# A minibinder against a Leptospira helix-turn-helix protein

The target was a DNA-binding helix-turn-helix protein from Leptospira, possibly a single domain of it: MADAIKRRRQNLDTESTDREILVEYIRQFVDSRRGNQKLLAEASSIPQNKISSLIREKNFSPGMESIIVLAETIQKIQ

The starting minibinder had 73 residues: SMRRRSIIIGMLEFLLSRAERKQRRTGKRNPEVARNAREIKALSKRSAQISDAEFRRLASGTLRRLKRIIREL

Predicted complex (target, then binder):
């Protein structure tokens, strides 16, 4: 019982940390050059307004799938 | 997973490159840029051999330092 709870807490902490890191990656890419938000939206098929909300709103938590898709798209662009 | 670690390392390398470009553009010099470059290389080399907790802790620390460096340059 205690081991399962400990494993679940570790998983939750890991996901939260990964989200923060990947959102910051997306924010830094968008901020690095004018037009990168539009480029990312076109390459990922995720709308610009969703990307904007994700990088501006700390308390709004979009799904990890979208965050991972965006981060992977940035790697392909670069 | 190793896929996520690879993405995170790529992010750190992107931020390092951003810091290096800003250092050249502004003429400012921050020795932490080179120090974090070495830390990213070390993290990349040891990535498969350390725990998830250790990886995230090291990556988060490097992320915070690079964000600050980019802001200050």
């Amino acid at each position: 019982m205690a081991d399962a709870i400990k494993r679940r807490r570790q998983n939750l902490d890991t996901e939260s940390t990964d989200r923060e890191i990947l959102v910051e990656y997306i924010r830094q890419f968008v901020d690095s050059r004018r037009g990168n938000q539009k480029l990312l939206a076109e390459a990922s098929s995720i709308p610009q307004n969703k990307i904007s909300s994700l990088i501006r709103e700390k308390n709004f938590s979009p799904g990890m799938e979208s965050i991972i898709v965006l981060a992977e798209t940035i790697q392909k662009i670069q | 997973s190793m896929r996520r670690r690879s993405i995170i390392i790529g992010m750190l390398e992107f931020l390092l490159s951003r810091a290096e470009r800003k250092q050249r553009r502004t003429g400012k010099r921050n020795p932490e840029v080179a120090r974090n470059a070495r830390e990213i290389k070390a993290l990349s080399k040891r990535s498969a051999q350390i725990s998830d907790a250790e990886f995230r802790r090291l990556a988060s620390g490097t992320l915070r330092r690079l964000k600050r460096i980019i802001r200050e340059l």

The site was largely helical. It combined acidic target residues, including D18, E24 and E72, with nonpolar and aromatic ones such as I21, Y25 and F29. The binder faced it with helices 1 and 3.

All structures and binding effects described here came from computation rather than experiment. Each round tested one change to the binder against the baseline, meaning the best design up to that point.

## Helix 1: positions 4 and 15

Round 1 tested R4S, replacing an arginine that formed salt bridges with target E15 and D18. With this change, the predicted association seemed to deteriorate. The variant could not be placed reliably on the target, but serine may have been too small to offer anything in exchange for the bridges.

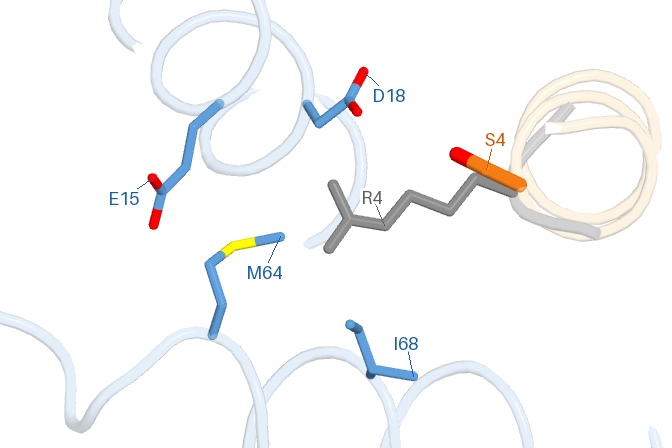
R4S, with the old side chain in gray, the new one in orange, and target E15, D18, M64 and I68 in blue. Each close-up shows one of several predicted models, with close polar atoms joined by dashes; only those that persist from model to model count as bonds in the text.

Round 2 reversed the charge of the same arginine with R4E, which impaired predicted binding. No dependable structure emerged, though a glutamate would probably be repelled by target E15 and D18.

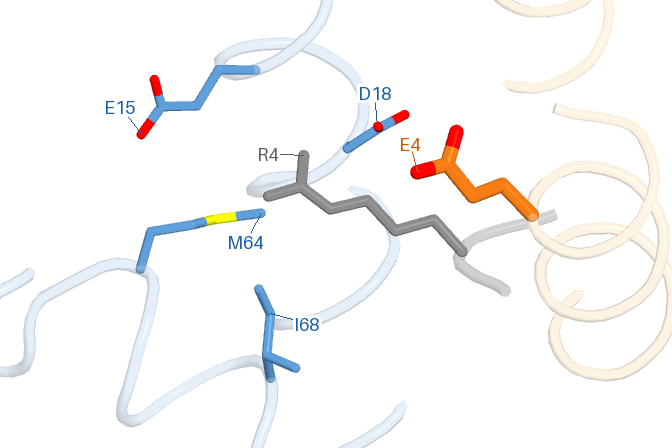
R4E beside target E15, D18, M64 and I68.

In round 3, L15T replaced a leucine resting against target Q28. What it produced was much weaker predicted binding. The new contacts were uncertain. Threonine is shorter, more polar and less suited to a helix, any of which might have mattered.

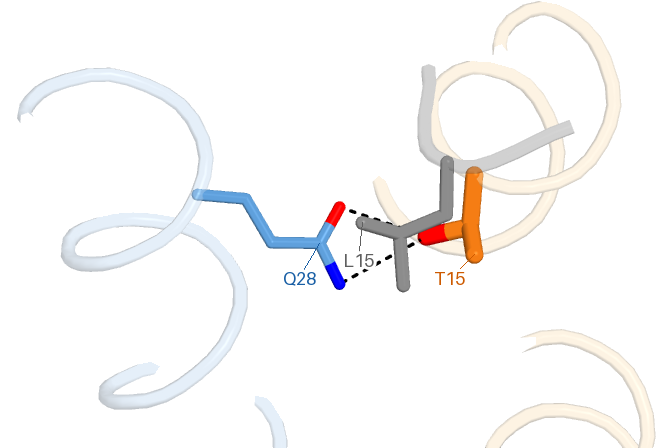
L15T beside target Q28.

## Around target D18

Round 4 tried R56L on helix 3, where arginine lay against target T14 and T17 and formed a salt bridge with D18. The modelled association deteriorated sharply. The binding geometry was unresolved, but leucine presumably could not replace the arginine's polar interactions.

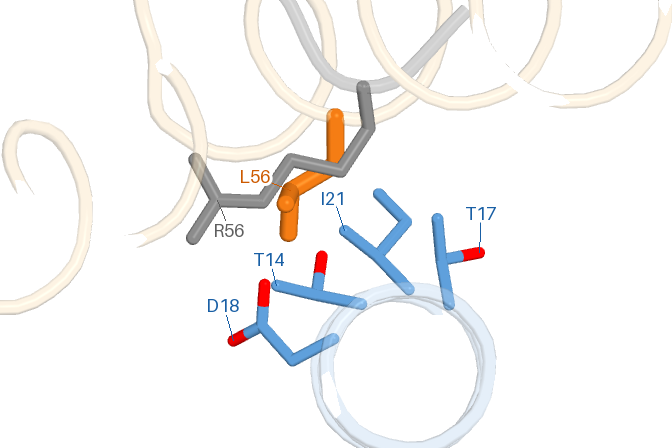
R56L with target T14, T17, D18 and I21.

Round 5 introduced R4I in place of the arginine paired with target E15 and D18. It improved predicted binding and was carried forward as the new baseline. The isoleucine settled against target D18 and I68, while binder D52 gained contact with target T14. Since serine and glutamate had both fared worse, the benefit probably came from nonpolar packing, not merely from removing arginine.

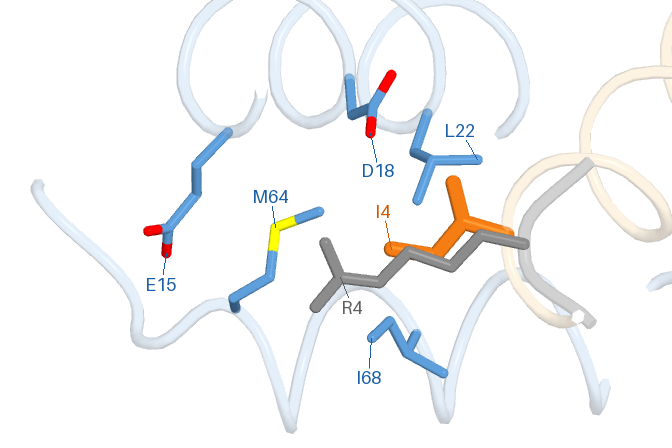
R4I among target E15, D18, L22, M64 and I68.

## Around target E24 and Y25

In round 6, K67R replaced a lysine that lay against target E24 and formed a salt bridge with it. The result was weaker predicted binding. Arginine kept both interactions, although binder D52 lost contact with target T14. The local contacts did not explain the decline.

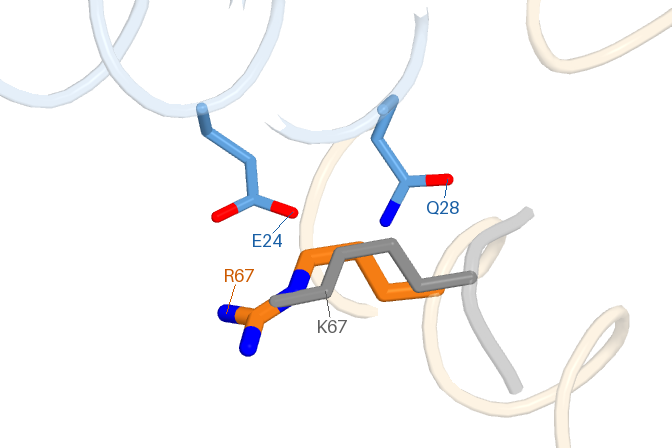
K67R with target E24 and Q28.

Round 7 tested I7A. The isoleucine had nestled against target Y25, E72 and Q75, with a backbone hydrogen bond to Q75. With alanine, the computed association seemed to deteriorate greatly. The new side chain only grazed target L22, Y25, A71 and Q75. Binder S6 gained a backbone hydrogen bond to target Q75, but packing was lost between binder D52 and target T14, and between binder L63 and K67 and target E24. The bulk of isoleucine may therefore have helped seat both helices.

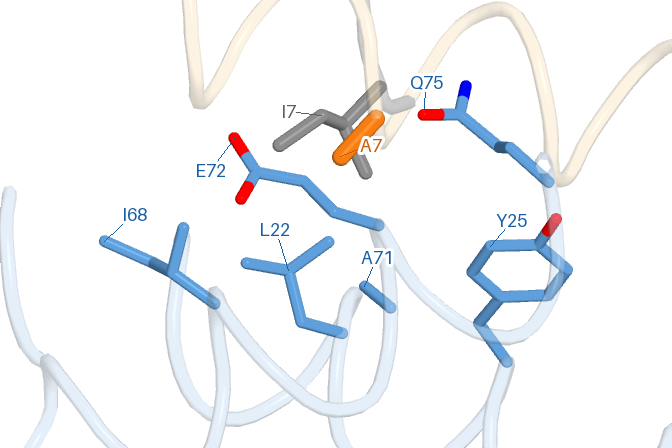
I7A among target L22, Y25, A71, E72 and Q75.

## Around target Q28 and S32

Round 8 used F14S to remove a ring that touched target Y25, Q28, F29 and Q78. This severely impaired predicted binding and left the binder's placement in doubt. A small hydroxyl-bearing side chain probably could not cover this partly aromatic patch.

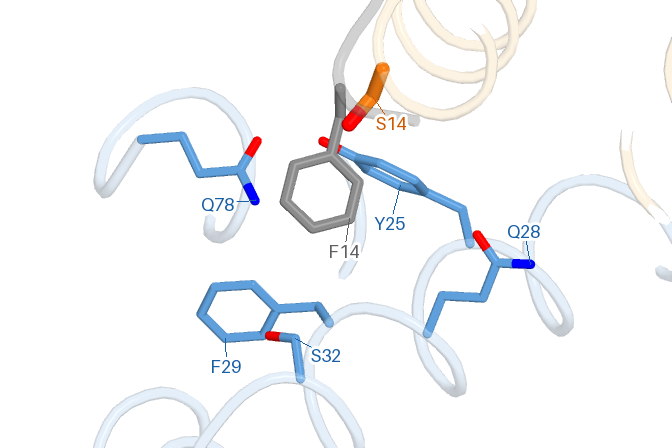
F14S among target Y25, Q28, F29, S32 and Q78.

In round 9, R18D replaced an arginine that hydrogen-bonded to target Q28 and leaned on S32. What followed was far weaker predicted binding, with no trustworthy arrangement of the complex. Aspartate likely lacked the reach to engage those partners.

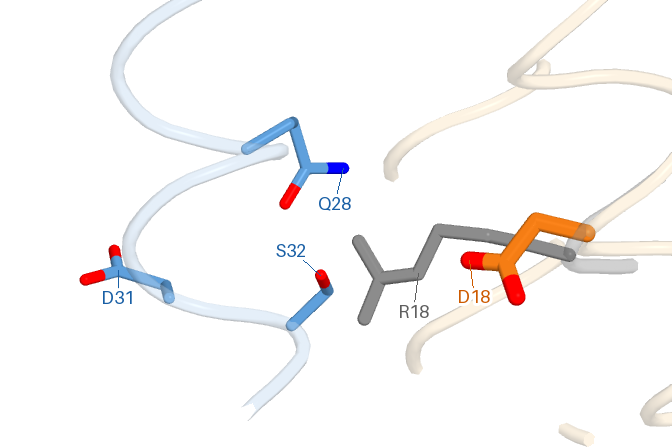
R18D beside target Q28, D31 and S32.

Round 10 tried R18K, keeping a positive charge next to target Q28 and S32. The modelled association again deteriorated sharply. Lysine made only faint contact with either residue, and binder D52 came away from target T14. Charge alone appeared insufficient, perhaps because lysine lacks arginine's flat guanidinium group and its spread of hydrogen-bond donors.

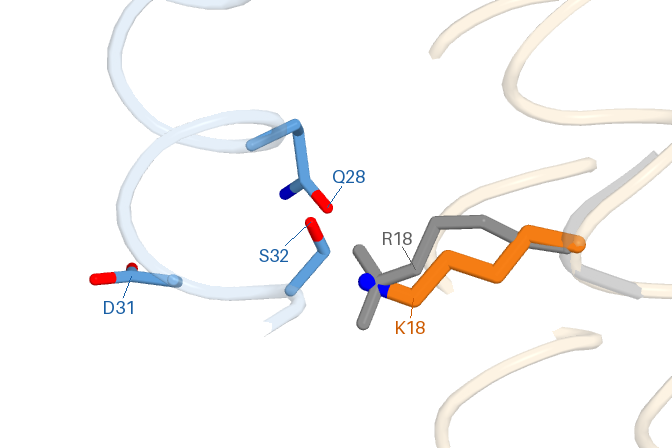
R18K beside target Q28, D31 and S32.

## The arginines at binder positions 56, 3 and 18

Round 11 tested R56N. In the current baseline, this arginine hydrogen-bonded to target T14 and lay along T14 and T17. The change impaired predicted binding. Asparagine touched target T17 and I21 and hydrogen-bonded to D18. Elsewhere, binder R18 gained a hydrogen bond to the backbone of target Q28, while binder I4 lost target I68. The new bonds apparently did not repay the lost contacts.

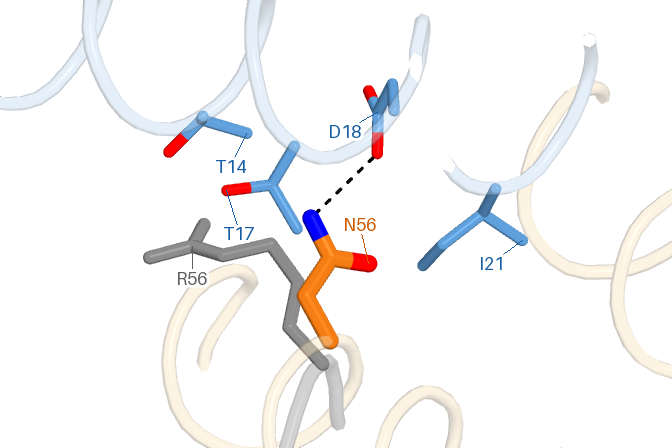
R56N with target T14, T17, D18 and I21.

In round 12, R3L replaced the salt-bridge partner of target E72. It produced weaker computed binding. Leucine scarcely reached the glutamate, suggesting that a charge pair had been given up with little packing in return.

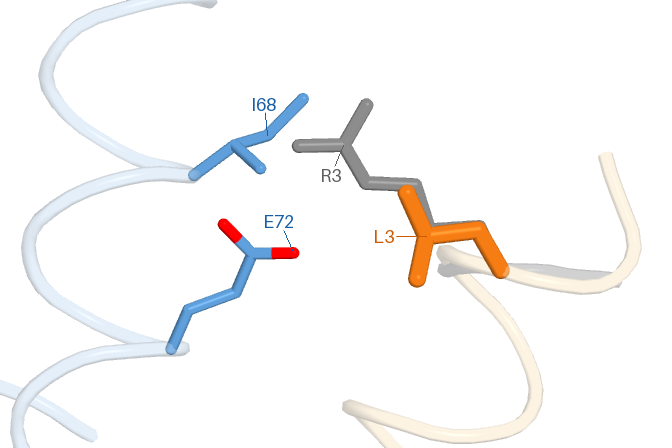
R3L near target I68 and E72.

Round 13 applied R18E to the arginine that contacted target Q28 and S32. With it, the predicted association seemed to deteriorate. Glutamate just brushed target S32, and binder D52 lost target T14. The penalty was smaller than for lysine or aspartate. The contacts did not explain that order, but it argued against a simple need for positive charge.

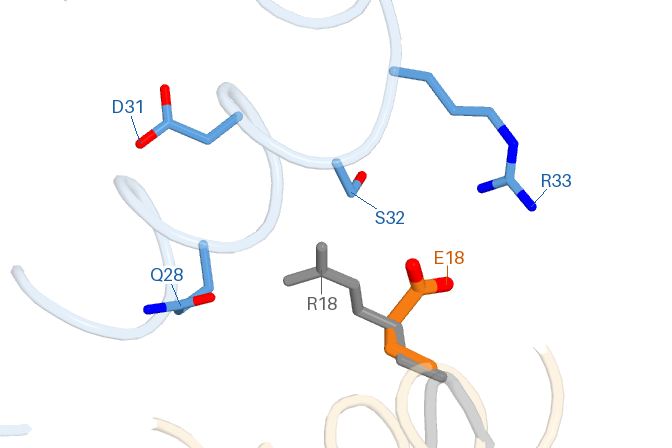
R18E beside target Q28, D31, S32 and R33.

## Helix 1: position 7

Round 14 introduced I7Y where isoleucine sat among target Y25, E72 and Q75. This greatly impaired modelled binding, and no reliable contacts could be assigned. Taken with the alanine result, it suggested a space of limited size, which alanine underfilled and tyrosine overcrowded.

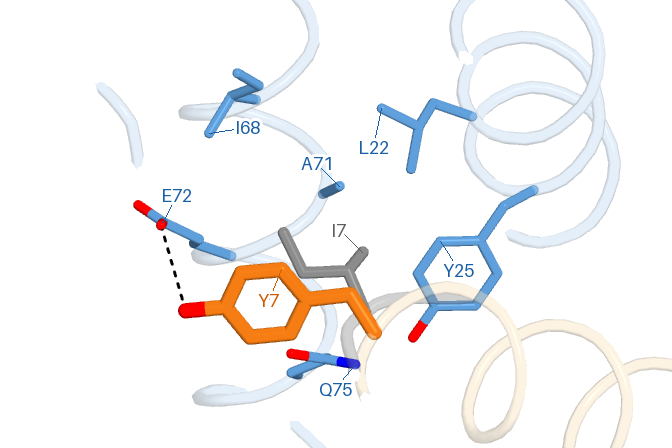
I7Y among target L22, Y25, A71, E72 and Q75.

## Along helix 3

In round 15, K67T replaced the lysine paired with target E24. What it produced was weaker predicted binding. Threonine made marginal contact with target E24 and Q28, the salt bridge disappeared, and binder D52 lost target T14. Because arginine had kept the bridge and still fared worse, lysine's shape may have mattered alongside its charge.

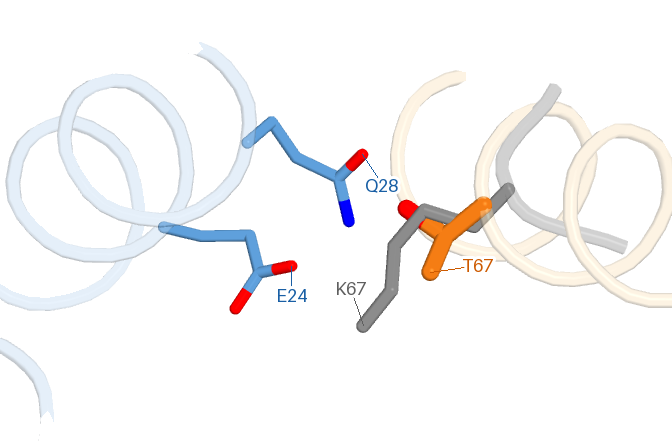
K67T with target E24 and Q28.

Round 16 repeated R56L, now in the design carrying R4I, where the arginine engaged target T14 and T17. The computed association deteriorated, though less steeply than in round 4. Leucine rested against target T14, T17 and D18 but offered no hydrogen bond, a plausible source of the loss. The cost of a change could evidently depend on the surrounding sequence.

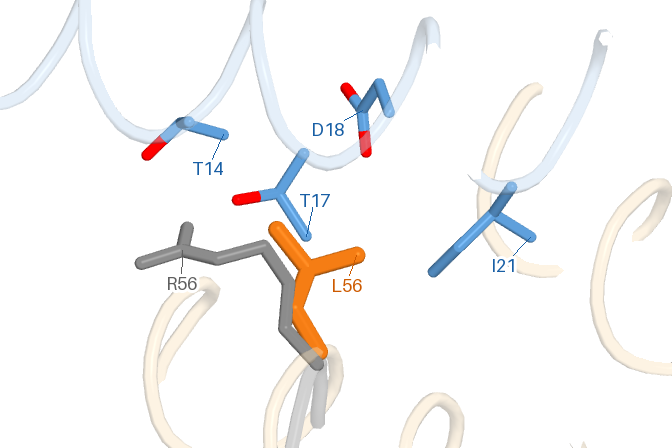
R56L with target T14, T17, D18 and I21.

Round 17 tried R56M at the same contact with target T14 and T17. It strongly impaired predicted binding, and the complex had no well-defined geometry. Methionine is long and flexible, so reach without a polar tip seemed inadequate.

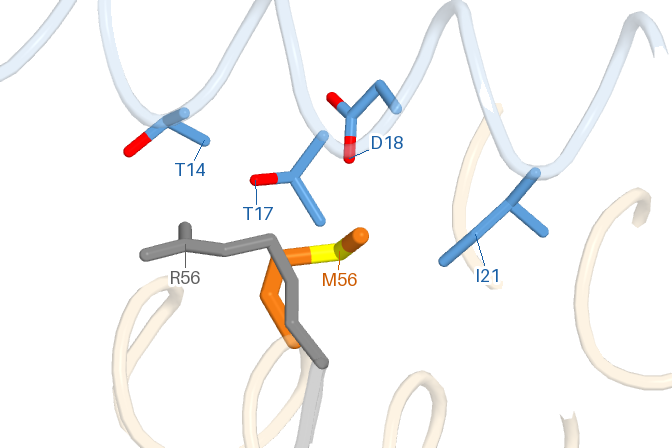
R56M with target T14, T17, D18 and I21.

In round 18, L63I replaced a leucine that lay against target E24 in the baseline. It produced tighter predicted binding and was kept. Isoleucine met target I21, while binder M11 gained contact with target E24. Moving the branch closer to the backbone may have given a better fit to this nonpolar partner.

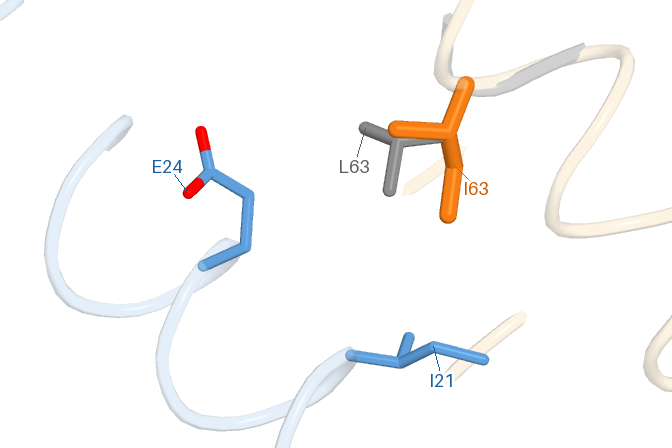
L63I beside target I21 and E24.

## The whole interface

The best design overall carried R4I/L63I. It was predicted to bind far better than the starting design, and its interface was modelled with confidence.

Its sequence was: SMRIRSIIIGMLEFLLSRAERKQRRTGKRNPEVARNAREIKALSKRSAQISDAEFRRLASGTIRRLKRIIREL

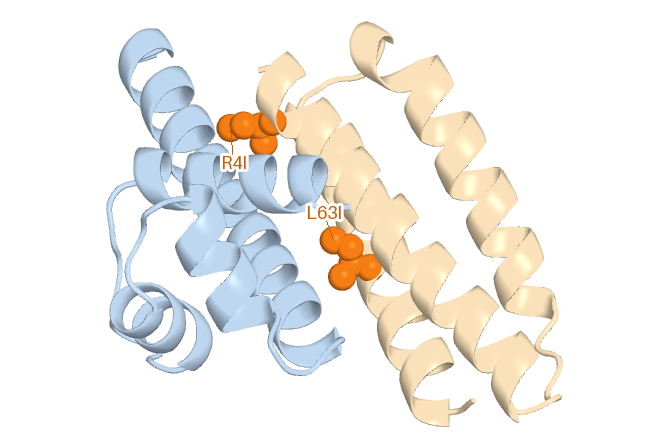
The final complex, with the target in pale blue, the binder in pale orange, and the side chains of R4I/L63I as orange spheres.

For this target, the predictions favored a nonpolar face on binder helix 1. That meant isoleucine at 4 against target D18 and I68, isoleucine at 7 among target L22, Y25, E72 and Q75, phenylalanine at 14 by target Y25 and F29, and leucine at 15 on target Q28. Binder I8 and M11 also lay on this face but were never varied. On helix 3, isoleucine was preferred at 63, facing target I21.

Around that packing, the predictions favored long basic side chains: arginine at 3 for target E72, arginine at 18 for target Q28 and S32, arginine at 56 for target T17 and D18, and lysine at 67 for target E24. They disfavored small or polar replacements on the nonpolar face, tyrosine at 7, acidic residues at 4 or 18, and uncharged substitutes at 3, 56 or 67. Even exchanging arginine and lysine at 18 or 67 weakened predicted binding, so side-chain shape appeared to matter as well as charge.